A lysine stands out in this binding site, a positive charge on a strand surrounded by largely hydrophobic side chains. It belongs to an O-methyltransferase domain-containing protein from Triticum, and the binder is a 65-residue helical miniprotein.

Target sequence: MLAWSPIAASLWRPSSGITATSLRAWTSLVDTGGAHGATAEAIAKALPHINCTVLDLPHAIAGAPAISNVQFVAGDLFEYVPPADVVLLKWVLCLWQDEDAVKVLRRCKEAIISRGAKGKVIIVEVVIDSSMSRDGVLLRETQVLFDVQMMHVDGGERDEKQWREIFLEAGFSDYKITPMLGFRSIIEVYP

Starting binder: MEEFTIEQFKEMLEELEEAAAEGMSREDRIDQAIILIIAFYLSNDDPDEHEEAYEAAEEFLRRNQ

Modelled complex:
């Protein structure tokens, strides 16, 4: 636990109930489609000053465990996303055609704007490009596994142009794509 | 409270890599790395340190293929 000893200990010490003032103003995160809360639990443990909410359909959160600093809210992300500084869409938008992805992102924008101007959406997805053959062995193996899962949904993989069009149509002003961990990308989208 | 530094982020990735010896699967280690990157980006807005985090994550993936 050496990486966590000075700062991680302050970030990972929720038992006292009192944390030092964060240098960041962000205090709330919504994990959309977070099911039983594994991602939200990890974020809440890493950043104990952030209140995490899992938003998912009632049947998806049924039987979810009690998790410290994580609350579960039944809802439909196409209709409403609770106000939050950060909205996380991890492996959500790949399930939906562009038209529906735009609807989801509009709800996310509304949630962020209702908290003020400094929030963002964080998306974890594949961003394909024509040069994927440069690292072909890893990308092909991972791509085949991902393609089998996507055969059962309406969505698919998107390149940056498709992502950009979706963000613009949903009314976002800017985005930043950070490719990492092979075929995966973290996409920050700004209202 | 001190910021979540790039040095601490890199130490956490090393700890996660060492978890393989304790039986943590490759898929679970990669998923935790994604969450760690998200937590770093939420708590640190230095663009130079974001670039370093990117390079560290790429090296982590290469070591854990």
């Amino acid at each position: 636990m050496l990486a966590w000893s000075p700062i991680a200990a302050s970030l990972w010490r929720p038992s006292s109930g009192i944390t030092a003032t964060s240098l960041r103003a962000w205090t709330s995160l919504v994990d959309t489609g977070g099911a039983h809360g594994a991602t939200a639990e990890a974020i809440a443990k890493a950043l104990p000053h952030i209140n995490c909410t899992v938003l998912d359909l009632p049947h998806a959160i049924a039987g979810a465990p009690a998790i410290s600093n994580v609350q579960f809210v039944a809802g439909d992300l196409f209709e409403y996303v609770p106000p939050a500084d950060v909205v996380l869409l991890k492996w959500v938008l790949c399930l939906w055609q562009d038209e529906d992805a735009v609807k989801v992102l509009r709800r996310c924008k509304e949630a962020i704007i209702s908290r003020g101007a400094k929030g963002k959406v964080i998306i974890v997805e594949v961003v394909i490009d024509s040069s994927m053959s440069r690292d072909g062995v890893l990308l092909r193996e991972t791509q085949v596994l991902f393609d089998v899962q996507m055969m059962h949904v309406d969505g698919g993989e998107r390149d940056e142009k498709q992502w950009r069009e979706i963000f613009l149509e949903a009314g976002f002003s800017d985005y930043k794509i950070t490719p990492m961990l092979g075929f995966r990308s973290i996409i920050e989208v700004y209202p | 409270m001190e910021e979540f530094t790039i040095e601490q982020f890199k130490e956490m990735l090393e700890e996660l890599e060492e978890a393989a010896a304790e039986g943590m699967s490759r898929e679970d280690r990669i998923d935790q790395a994604i969450i760690l990157i998200i937590a770093f980006y939420l708590s640190n807005d230095d663009p130079d340190e974001h670039e370093e985090a990117y390079e560290a994550a790429e090296e982590f993936l290469r070591r854990n293929q």

All structures and outcomes here come from computation, and no affinity has been measured.

In the starting design, the binder's second helix makes most of the contacts. Its Asp31 forms a salt bridge with that lysine, target Lys90, while its Ile34, Ile35, Ile37, Ala39, Tyr41 and Leu42 rest against the target's helices and strands. The third helix adds Tyr54, Ala57 and Leu61 along target Pro179 to Leu181. Every substitution is made in the binder and compared with the working design, the best one up to that point.

## Trial 1: Positions 1 and 41

Introduced into the starting design, Met1 to Leu and Tyr41 to Leu produce a predicted loss in binding. Met1 has no consistent contact, whereas Tyr41 lies against target Thr178 and Met180. The variant cannot be placed reliably on the target. Losing the broad aromatic ring is a plausible cause, but the two substitutions are not separated.

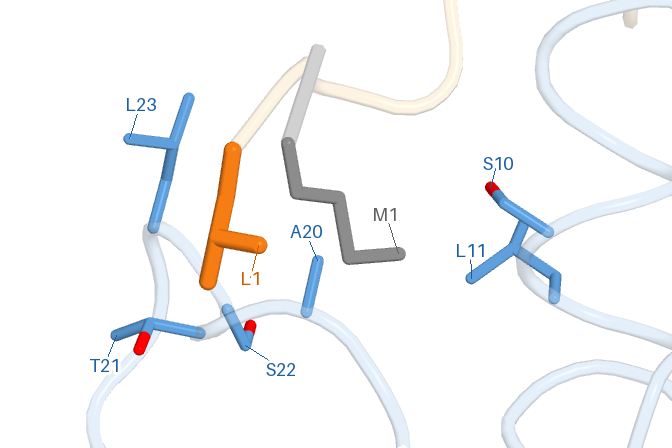
Met1 to Leu overlaid on the earlier pose near target Ala20, Thr21 and Ser22, with the old side chain gray, the new one orange and target residues blue. The close-ups each come from a single predicted structure, whose polar contacts are dashed; the text follows the consensus of the predictions, so the two can differ.

## Trial 2: Positions 15 and 35

Taken together, Glu15 to Leu and Ile35 to Met are predicted to be far worse. Glu15 lies away from the interface, while Ile35 sits against target Thr39, Ala42 and Ile43. No dependable binding mode emerges. A longer, flexible methionine may fit this spot poorly, although the lost charge on the first helix could also matter.

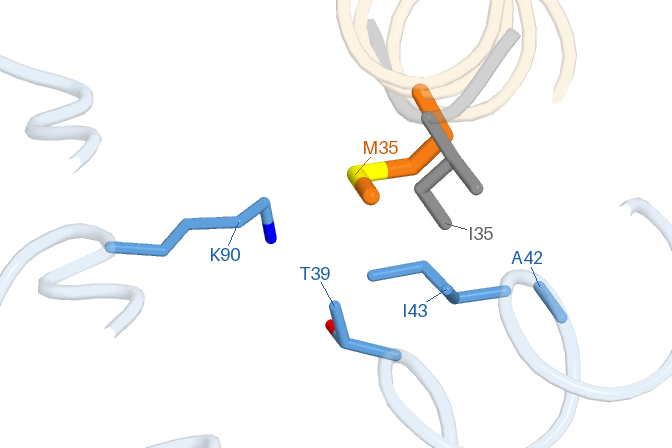
Ile35 to Met overlaid on the earlier pose, with target Thr39, Ala42, Ile43 and Lys90.

## Trial 3: Positions 58 and 60

According to the structural model, Glu58 to Val with Phe60 to Trp decreases binding. In the third helix, Glu58 only grazes target Met180, Leu181 and Gly182, and Phe60 makes no regular contact. The variant's placement is uncertain, so contacts do not explain the loss.

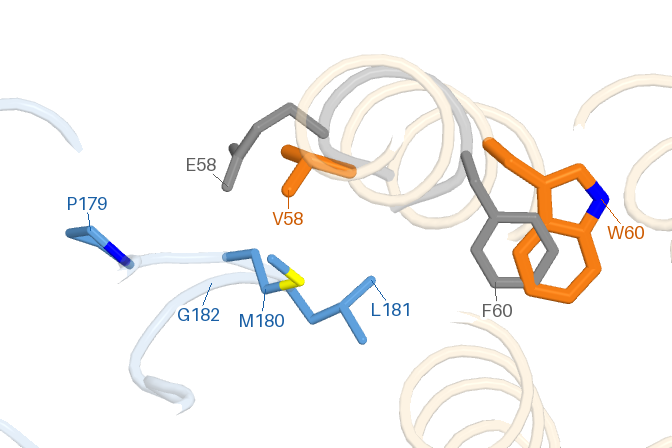
Glu58 to Val and Phe60 to Trp overlaid on the earlier pose, beside target Pro179 to Gly182.

## Trial 4: Position 57

As a variant of the working design, Ala57 to Leu is a weaker predicted binder. The alanine rests on target Leu181, but the leucine meets Met180 instead and the binder moves. Binder Ile34 and Ile37 both lose target Leu181, and Ile37 also loses Met180. New contacts form at binder Ser43 and Asp45, evidently without compensating. Position 57 appears to have little room for a larger side chain.

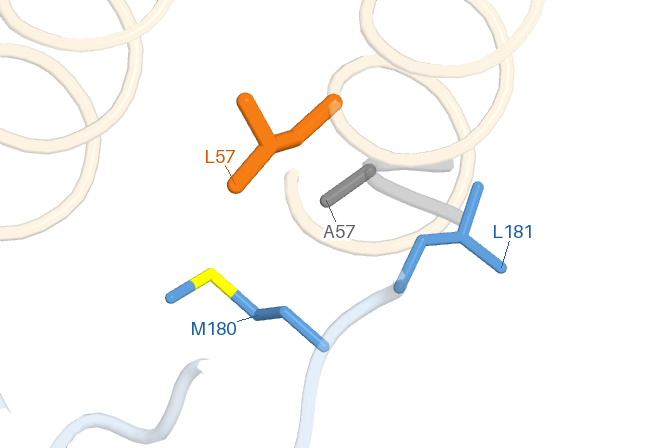
Ala57 to Leu, with target Met180 and Leu181.

## Trial 5: Positions 35 and 50

Where Ile35 to Asp and His50 to Glu are made, predicted affinity climbs sharply. Ile35 offers only nonpolar contact with target Thr39, Ala42 and Ile43. Asp35 stays against Thr39 and Ala42, hydrogen bonds to Thr39 and forms a salt bridge with Lys90. As the binder resettles, its Asp31 gains a backbone hydrogen bond with Lys90 and its Ile34 loses target Leu181.

His50 brushes target Lys176, and Glu50 has no persistent partner. A carboxylate between a hydroxyl and a positive charge is therefore the likelier source of the gain, though Asp35 is not tested alone. Both substitutions enter the working design.

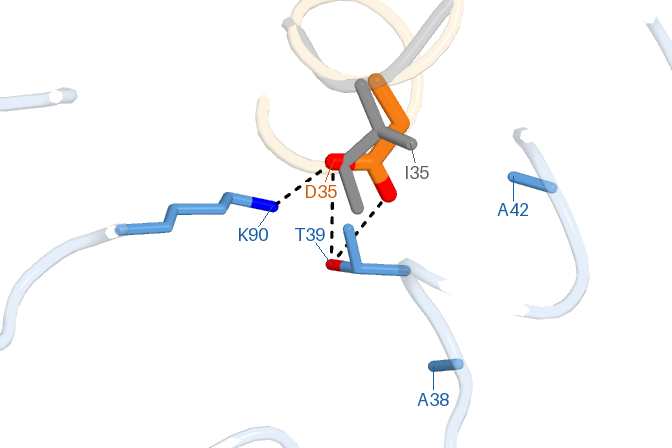
Ile35 to Asp, with the old binder overlaid on the new pose beside target Thr39, Ala42 and Lys90.

## Trial 6: Positions 27 and 42

The calculations indicate that Glu27 to Lys with Leu42 to Met strongly disfavors complex formation. Leu42 occupies a hydrophobic pocket formed by target Trp26, Leu47, Val86 and Ile122. Met42 keeps only Leu47 of these and picks up Leu29, suggesting that an unbranched chain fills the pocket less well. Lys27 also gives up the glancing contact of Glu27 with target Arg184, and its reversed charge may contribute.

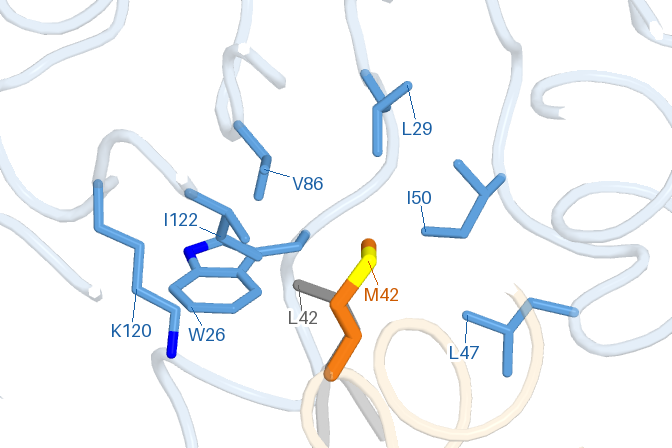
Leu42 to Met, with target Trp26, Leu29, Leu47, Val86 and Ile122.

## Trial 7: Positions 42 and 61

Introduced together, Leu42 to Ile and Leu61 to Val produce a loss in computed binding. Ile42 retains target Trp26, Leu47 and Ile122 but no longer reaches Val86. Val61, like the leucine it replaces, touches target Leu181. Binder Ile34 regains Leu181, and binder Asp45 hydrogen bonds to the backbone of target Ala20, yet the design still falls behind. Pocket shape may be responsible, as may the lower helix propensity of both beta-branched replacements.

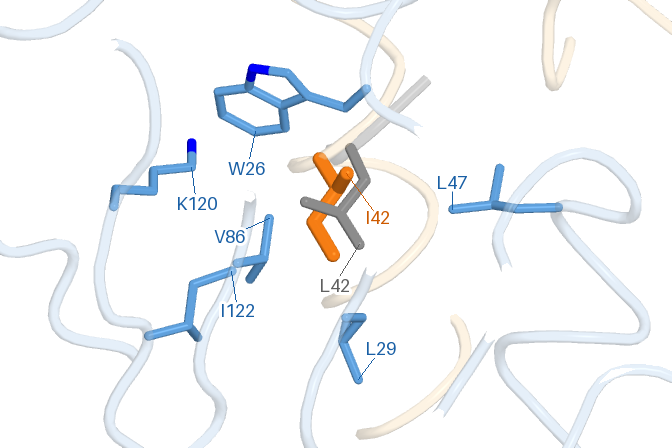
Leu42 to Ile, with target Trp26, Leu47, Val86 and Ile122.

## Trial 8: Positions 45 and 54

In a word, the prediction for Asp45 to Phe with Tyr54 to Leu is worse. Asp45, in a loop, lightly touches target Ala20, and the phenylalanine finds no lasting partner. Tyr54 lies against target Trp4 and Met180, whereas Leu54 only skims Thr178 to Met180. Binder Asp31 loses its backbone hydrogen bond with target Lys90. Elsewhere, binder Ile38, Tyr41 and Glu50 gain target Val124, Ile186 and Lys176, respectively. An exposed aromatic ring or the looser fit at position 54 could outweigh these additions.

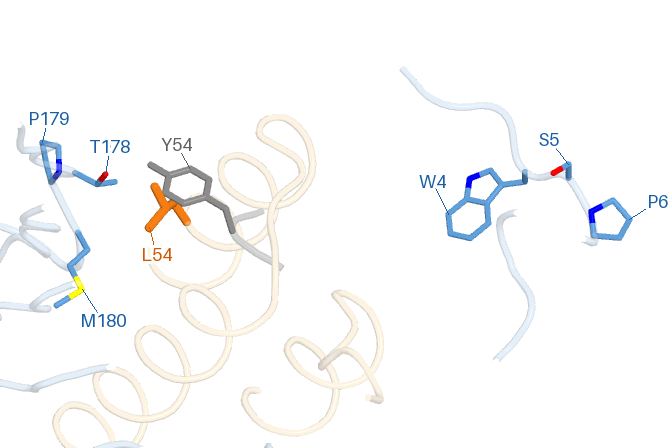
Tyr54 to Leu, with target Trp4, Thr178, Pro179 and Met180.

## Trial 9: Position 30

In the model, Ile30 to Tyr decreases binding. Ile30, early in the second helix, rests against target Arg184. Tyrosine keeps that contact and adds Leu181, but the binder is displaced. Its Tyr54 gains target Pro179, while its Ile37 loses Leu181 and its Glu58 loses a hydrogen bond to the Leu181 backbone. The ring seems to gain its contact at the expense of other residues.

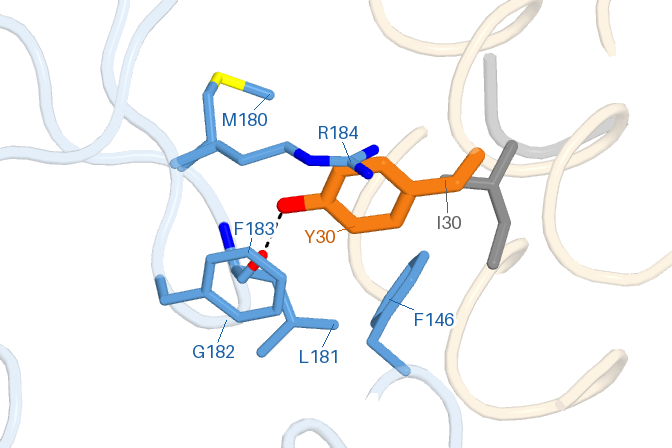
Ile30 to Tyr, with the old binder overlaid on the new pose near target Leu181 and Arg184.

## Trial 10: Position 38

The variant carrying Ile38 to Met is expected to be a much weaker binder. Ile38 points from the middle of the second helix at target Leu88, and methionine extends further, to Ile43 and Ile186. The binder repositions, with its Ile37 losing target Leu181 and Ile186 and its Asp35 losing Ala42, despite new contacts at binder Met12 and Glu58. This central position probably needs a compact hydrophobic shape that lets its neighbors stay seated.

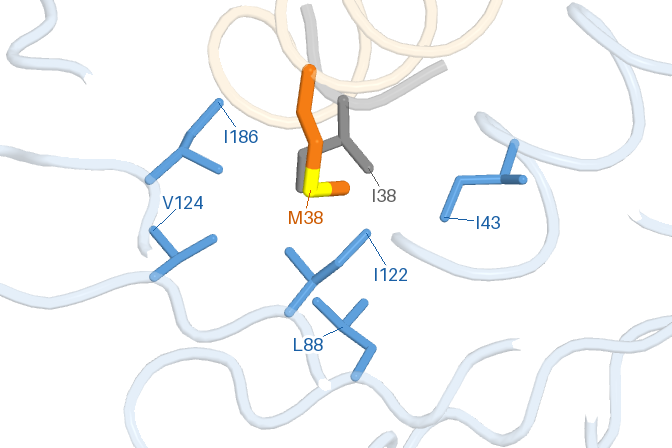
Ile38 to Met, with target Ile43, Leu88, Val124 and Ile186.

## Trial 11: Position 54

Where Tyr54 to Ile is made, modelled affinity rises. Isoleucine gives up target Trp4 but keeps Met180. Binder Ile38 gains target Val124, Tyr41 gains Ile186 as Ile37 loses it, and Glu50 forms a salt bridge with target Lys176. A smaller side chain may let the helices settle more closely.

The same gains accompany Leu54 in trial 8, so they are not sufficient by themselves. Isoleucine's firmer contact with Met180, or the retention of binder Asp45, may make the difference. Ile54 joins the working design.

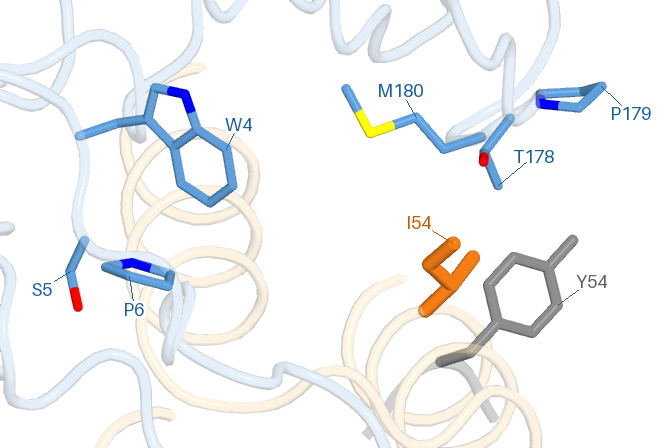
Tyr54 to Ile, with target Trp4, Thr178, Pro179 and Met180.

## Trial 12: Positions 3 and 39

Calculations indicate that Glu3 to Pro with Ala39 to Ile favors complex formation. Neither residue at position 3 engages the target consistently. Ala39 reaches only target Leu47, while Ile39 spreads over Ala42, Ile43, Ala46 and Leu47 on a target helix. In the adjusted pose, binder Phe4 loses Ala46 and Asp35 loses Ala42, but binder Glu58 gains target Met180 and a hydrogen bond to the Gly182 backbone.

Fuller coverage of this hydrophobic patch is the probable benefit, although a contribution from the proline cannot be excluded. Both substitutions are carried forward.

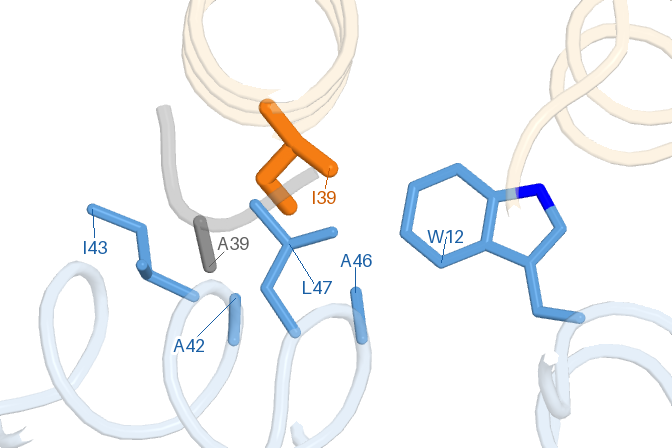
Ala39 to Ile, with target Ala42, Ile43, Ala46 and Leu47.

## Trial 13: Positions 32 and 42

Introduced into the working design, Gln32 to Met and Leu42 to Pro produce a large predicted loss in binding. Gln32 has no stable contact, whereas Leu42 is now enclosed by target Trp26, Leu29, Ile43, Leu47, Val86 and Ile122. The variant adopts no reliable pose. Proline is the likelier cause, since it would leave much of the pocket empty and disrupt backbone hydrogen bonding in the helix.

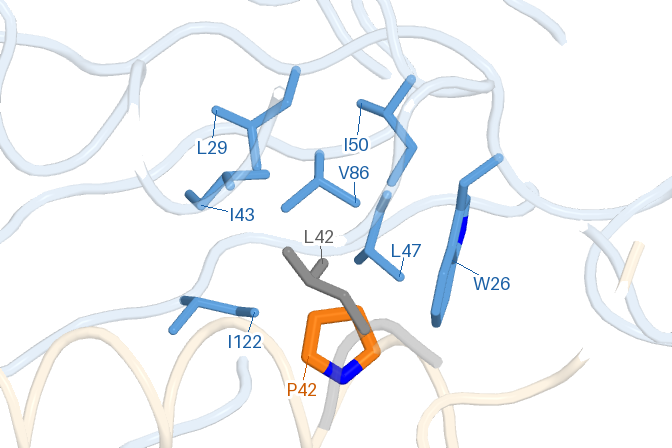
Leu42 to Pro overlaid on the earlier pose, with target Trp26, Leu29, Ile43, Leu47, Val86 and Ile122.

## Trial 14: Positions 11 and 30

Glu11 to Pro combined with Ile30 to Tyr can be summed up as far worse in prediction. Position 11 stays off the interface, and Tyr30 meets target Arg184 just as isoleucine does. The binder shifts, and its Glu58 loses the hydrogen bond to target Gly182. Tyrosine is already unfavorable alone in trial 9, and a proline within the first helix may add distortion.

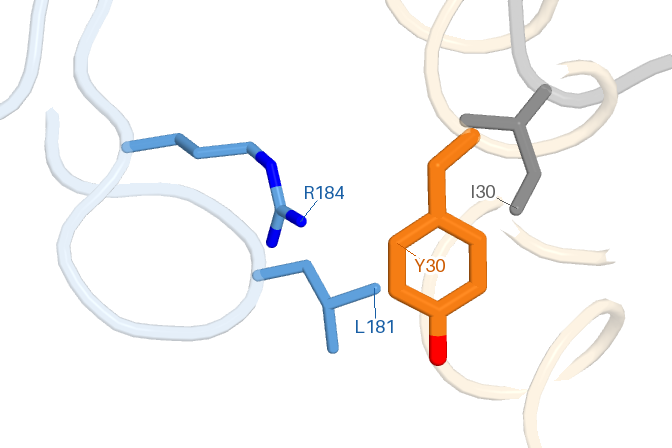
Ile30 to Tyr, with target Leu181 and Arg184.

## Trial 15: Position 38

According to the model, Ile38 to Thr greatly decreases binding. Ile38 sits firmly against target Leu88 and Val124, while the smaller, polar threonine makes only marginal contact with these and with Ile122 and Ile186. The binder moves, its Ala57 loses target Leu181, and its Glu58 loses the bond to Gly182. Together with the methionine result, this suggests a need for both hydrophobicity and a close match in shape.

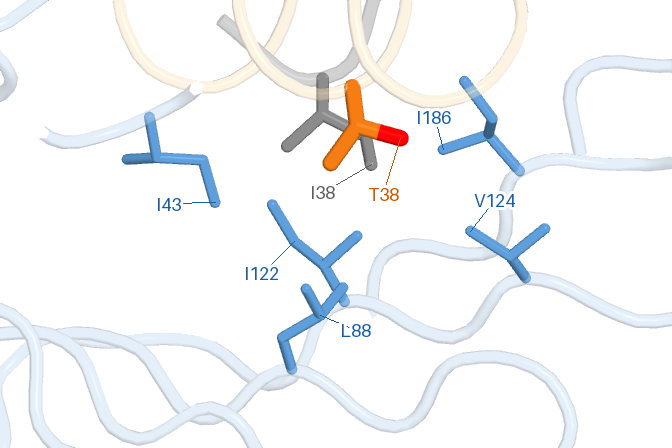
Ile38 to Thr, with target Leu88, Ile122, Val124 and Ile186.

## Trial 16: Positions 35 and 54

With Asp35 to Ser and Ile54 to Leu, the design is a far weaker predicted binder. Asp35 links target Thr39 and Lys90, and Ile54 now rests on target Thr178. The variant's position on the target is unresolved. Serine cannot form the salt bridge, which fits a need for negative charge here, but Leu54 also appears in the unfavorable trial 8 and may share responsibility.

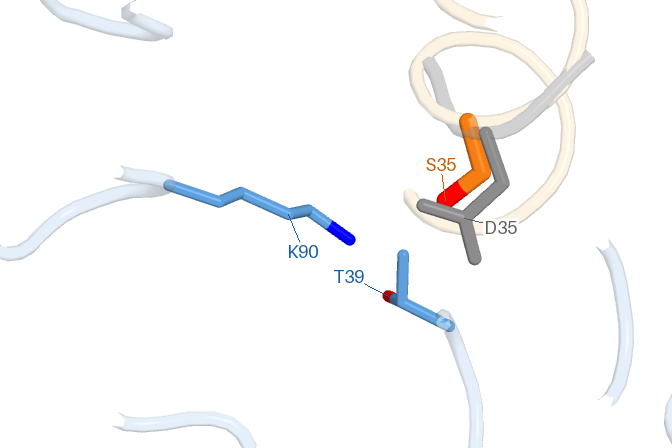
Asp35 to Ser overlaid on the earlier pose, with target Thr39 and Lys90.

## Trial 17: Position 2

Where Glu2 to Asp is made, predicted affinity is essentially preserved. Glu2 grazes target Thr19, while Asp2 touches Ser15, and binder Asp45 gains a salt bridge with target Arg24. These peripheral contacts appear to matter little, and the working design is unchanged.

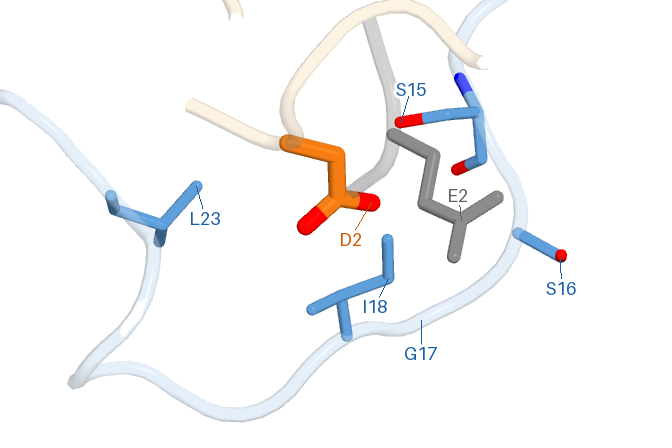
Glu2 to Asp, with the old binder overlaid on the new pose near target Ser15 to Ile18.

## The final design

The best design is that of trial 12, which carries Glu3 to Pro, Ile35 to Asp, Ala39 to Ile, His50 to Glu and Tyr54 to Ile. It is predicted to bind far better than the starting design, and its interface is modelled with confidence.

Final binder: MEPFTIEQFKEMLEELEEAAAEGMSREDRIDQAIDLIIIFYLSNDDPDEEEEAIEAAEEFLRRNQ

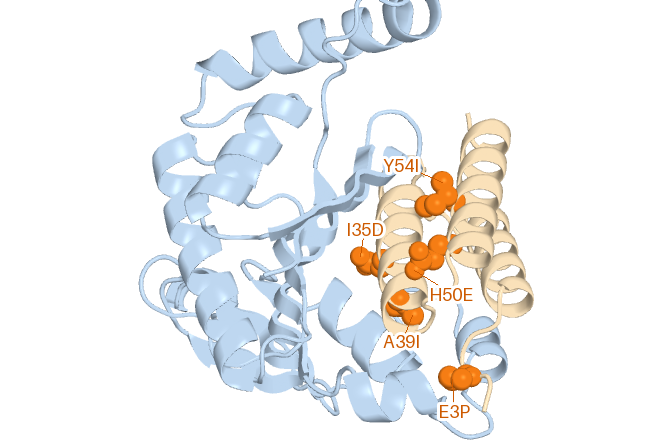
The whole final complex, with the target pale blue, the binder pale orange and side chains that differ from the start as orange spheres.

## What the target wants

The predictions favor a hydrophobic helix face with acidic residues directed at target Lys90. Binder Asp31 and Asp35 both pair with that lysine, and Asp35 also hydrogen bonds to target Thr39. The hydrophobic center favors isoleucine at binder position 38, against target Leu88 and Val124, and leucine at 42, in the pocket around target Trp26, Leu47, Val86 and Ile122. Isoleucine at 39 covers the neighboring target helix. The evidence for positions 35, 39 and 42 comes from paired substitutions, so it is less direct.

Binder Ile34, Ile37 and Leu61 cover target Leu181, and Tyr41 lies against target Ile186. Nearby, the predictions favor a small alanine at binder position 57 and isoleucine over tyrosine at 30 and 54. Binder Glu58 hydrogen bonds to the backbone of target Leu181 and Gly182, and Glu50 pairs with target Lys176, though it also lies close to the like-charged Glu188.

The predictions argue against added bulk at binder positions 30 and 57, a longer or polar side chain at 38, loss of the charge at 35 and proline within helices. An extra contact is a poor trade when it unseats the rest of the interface.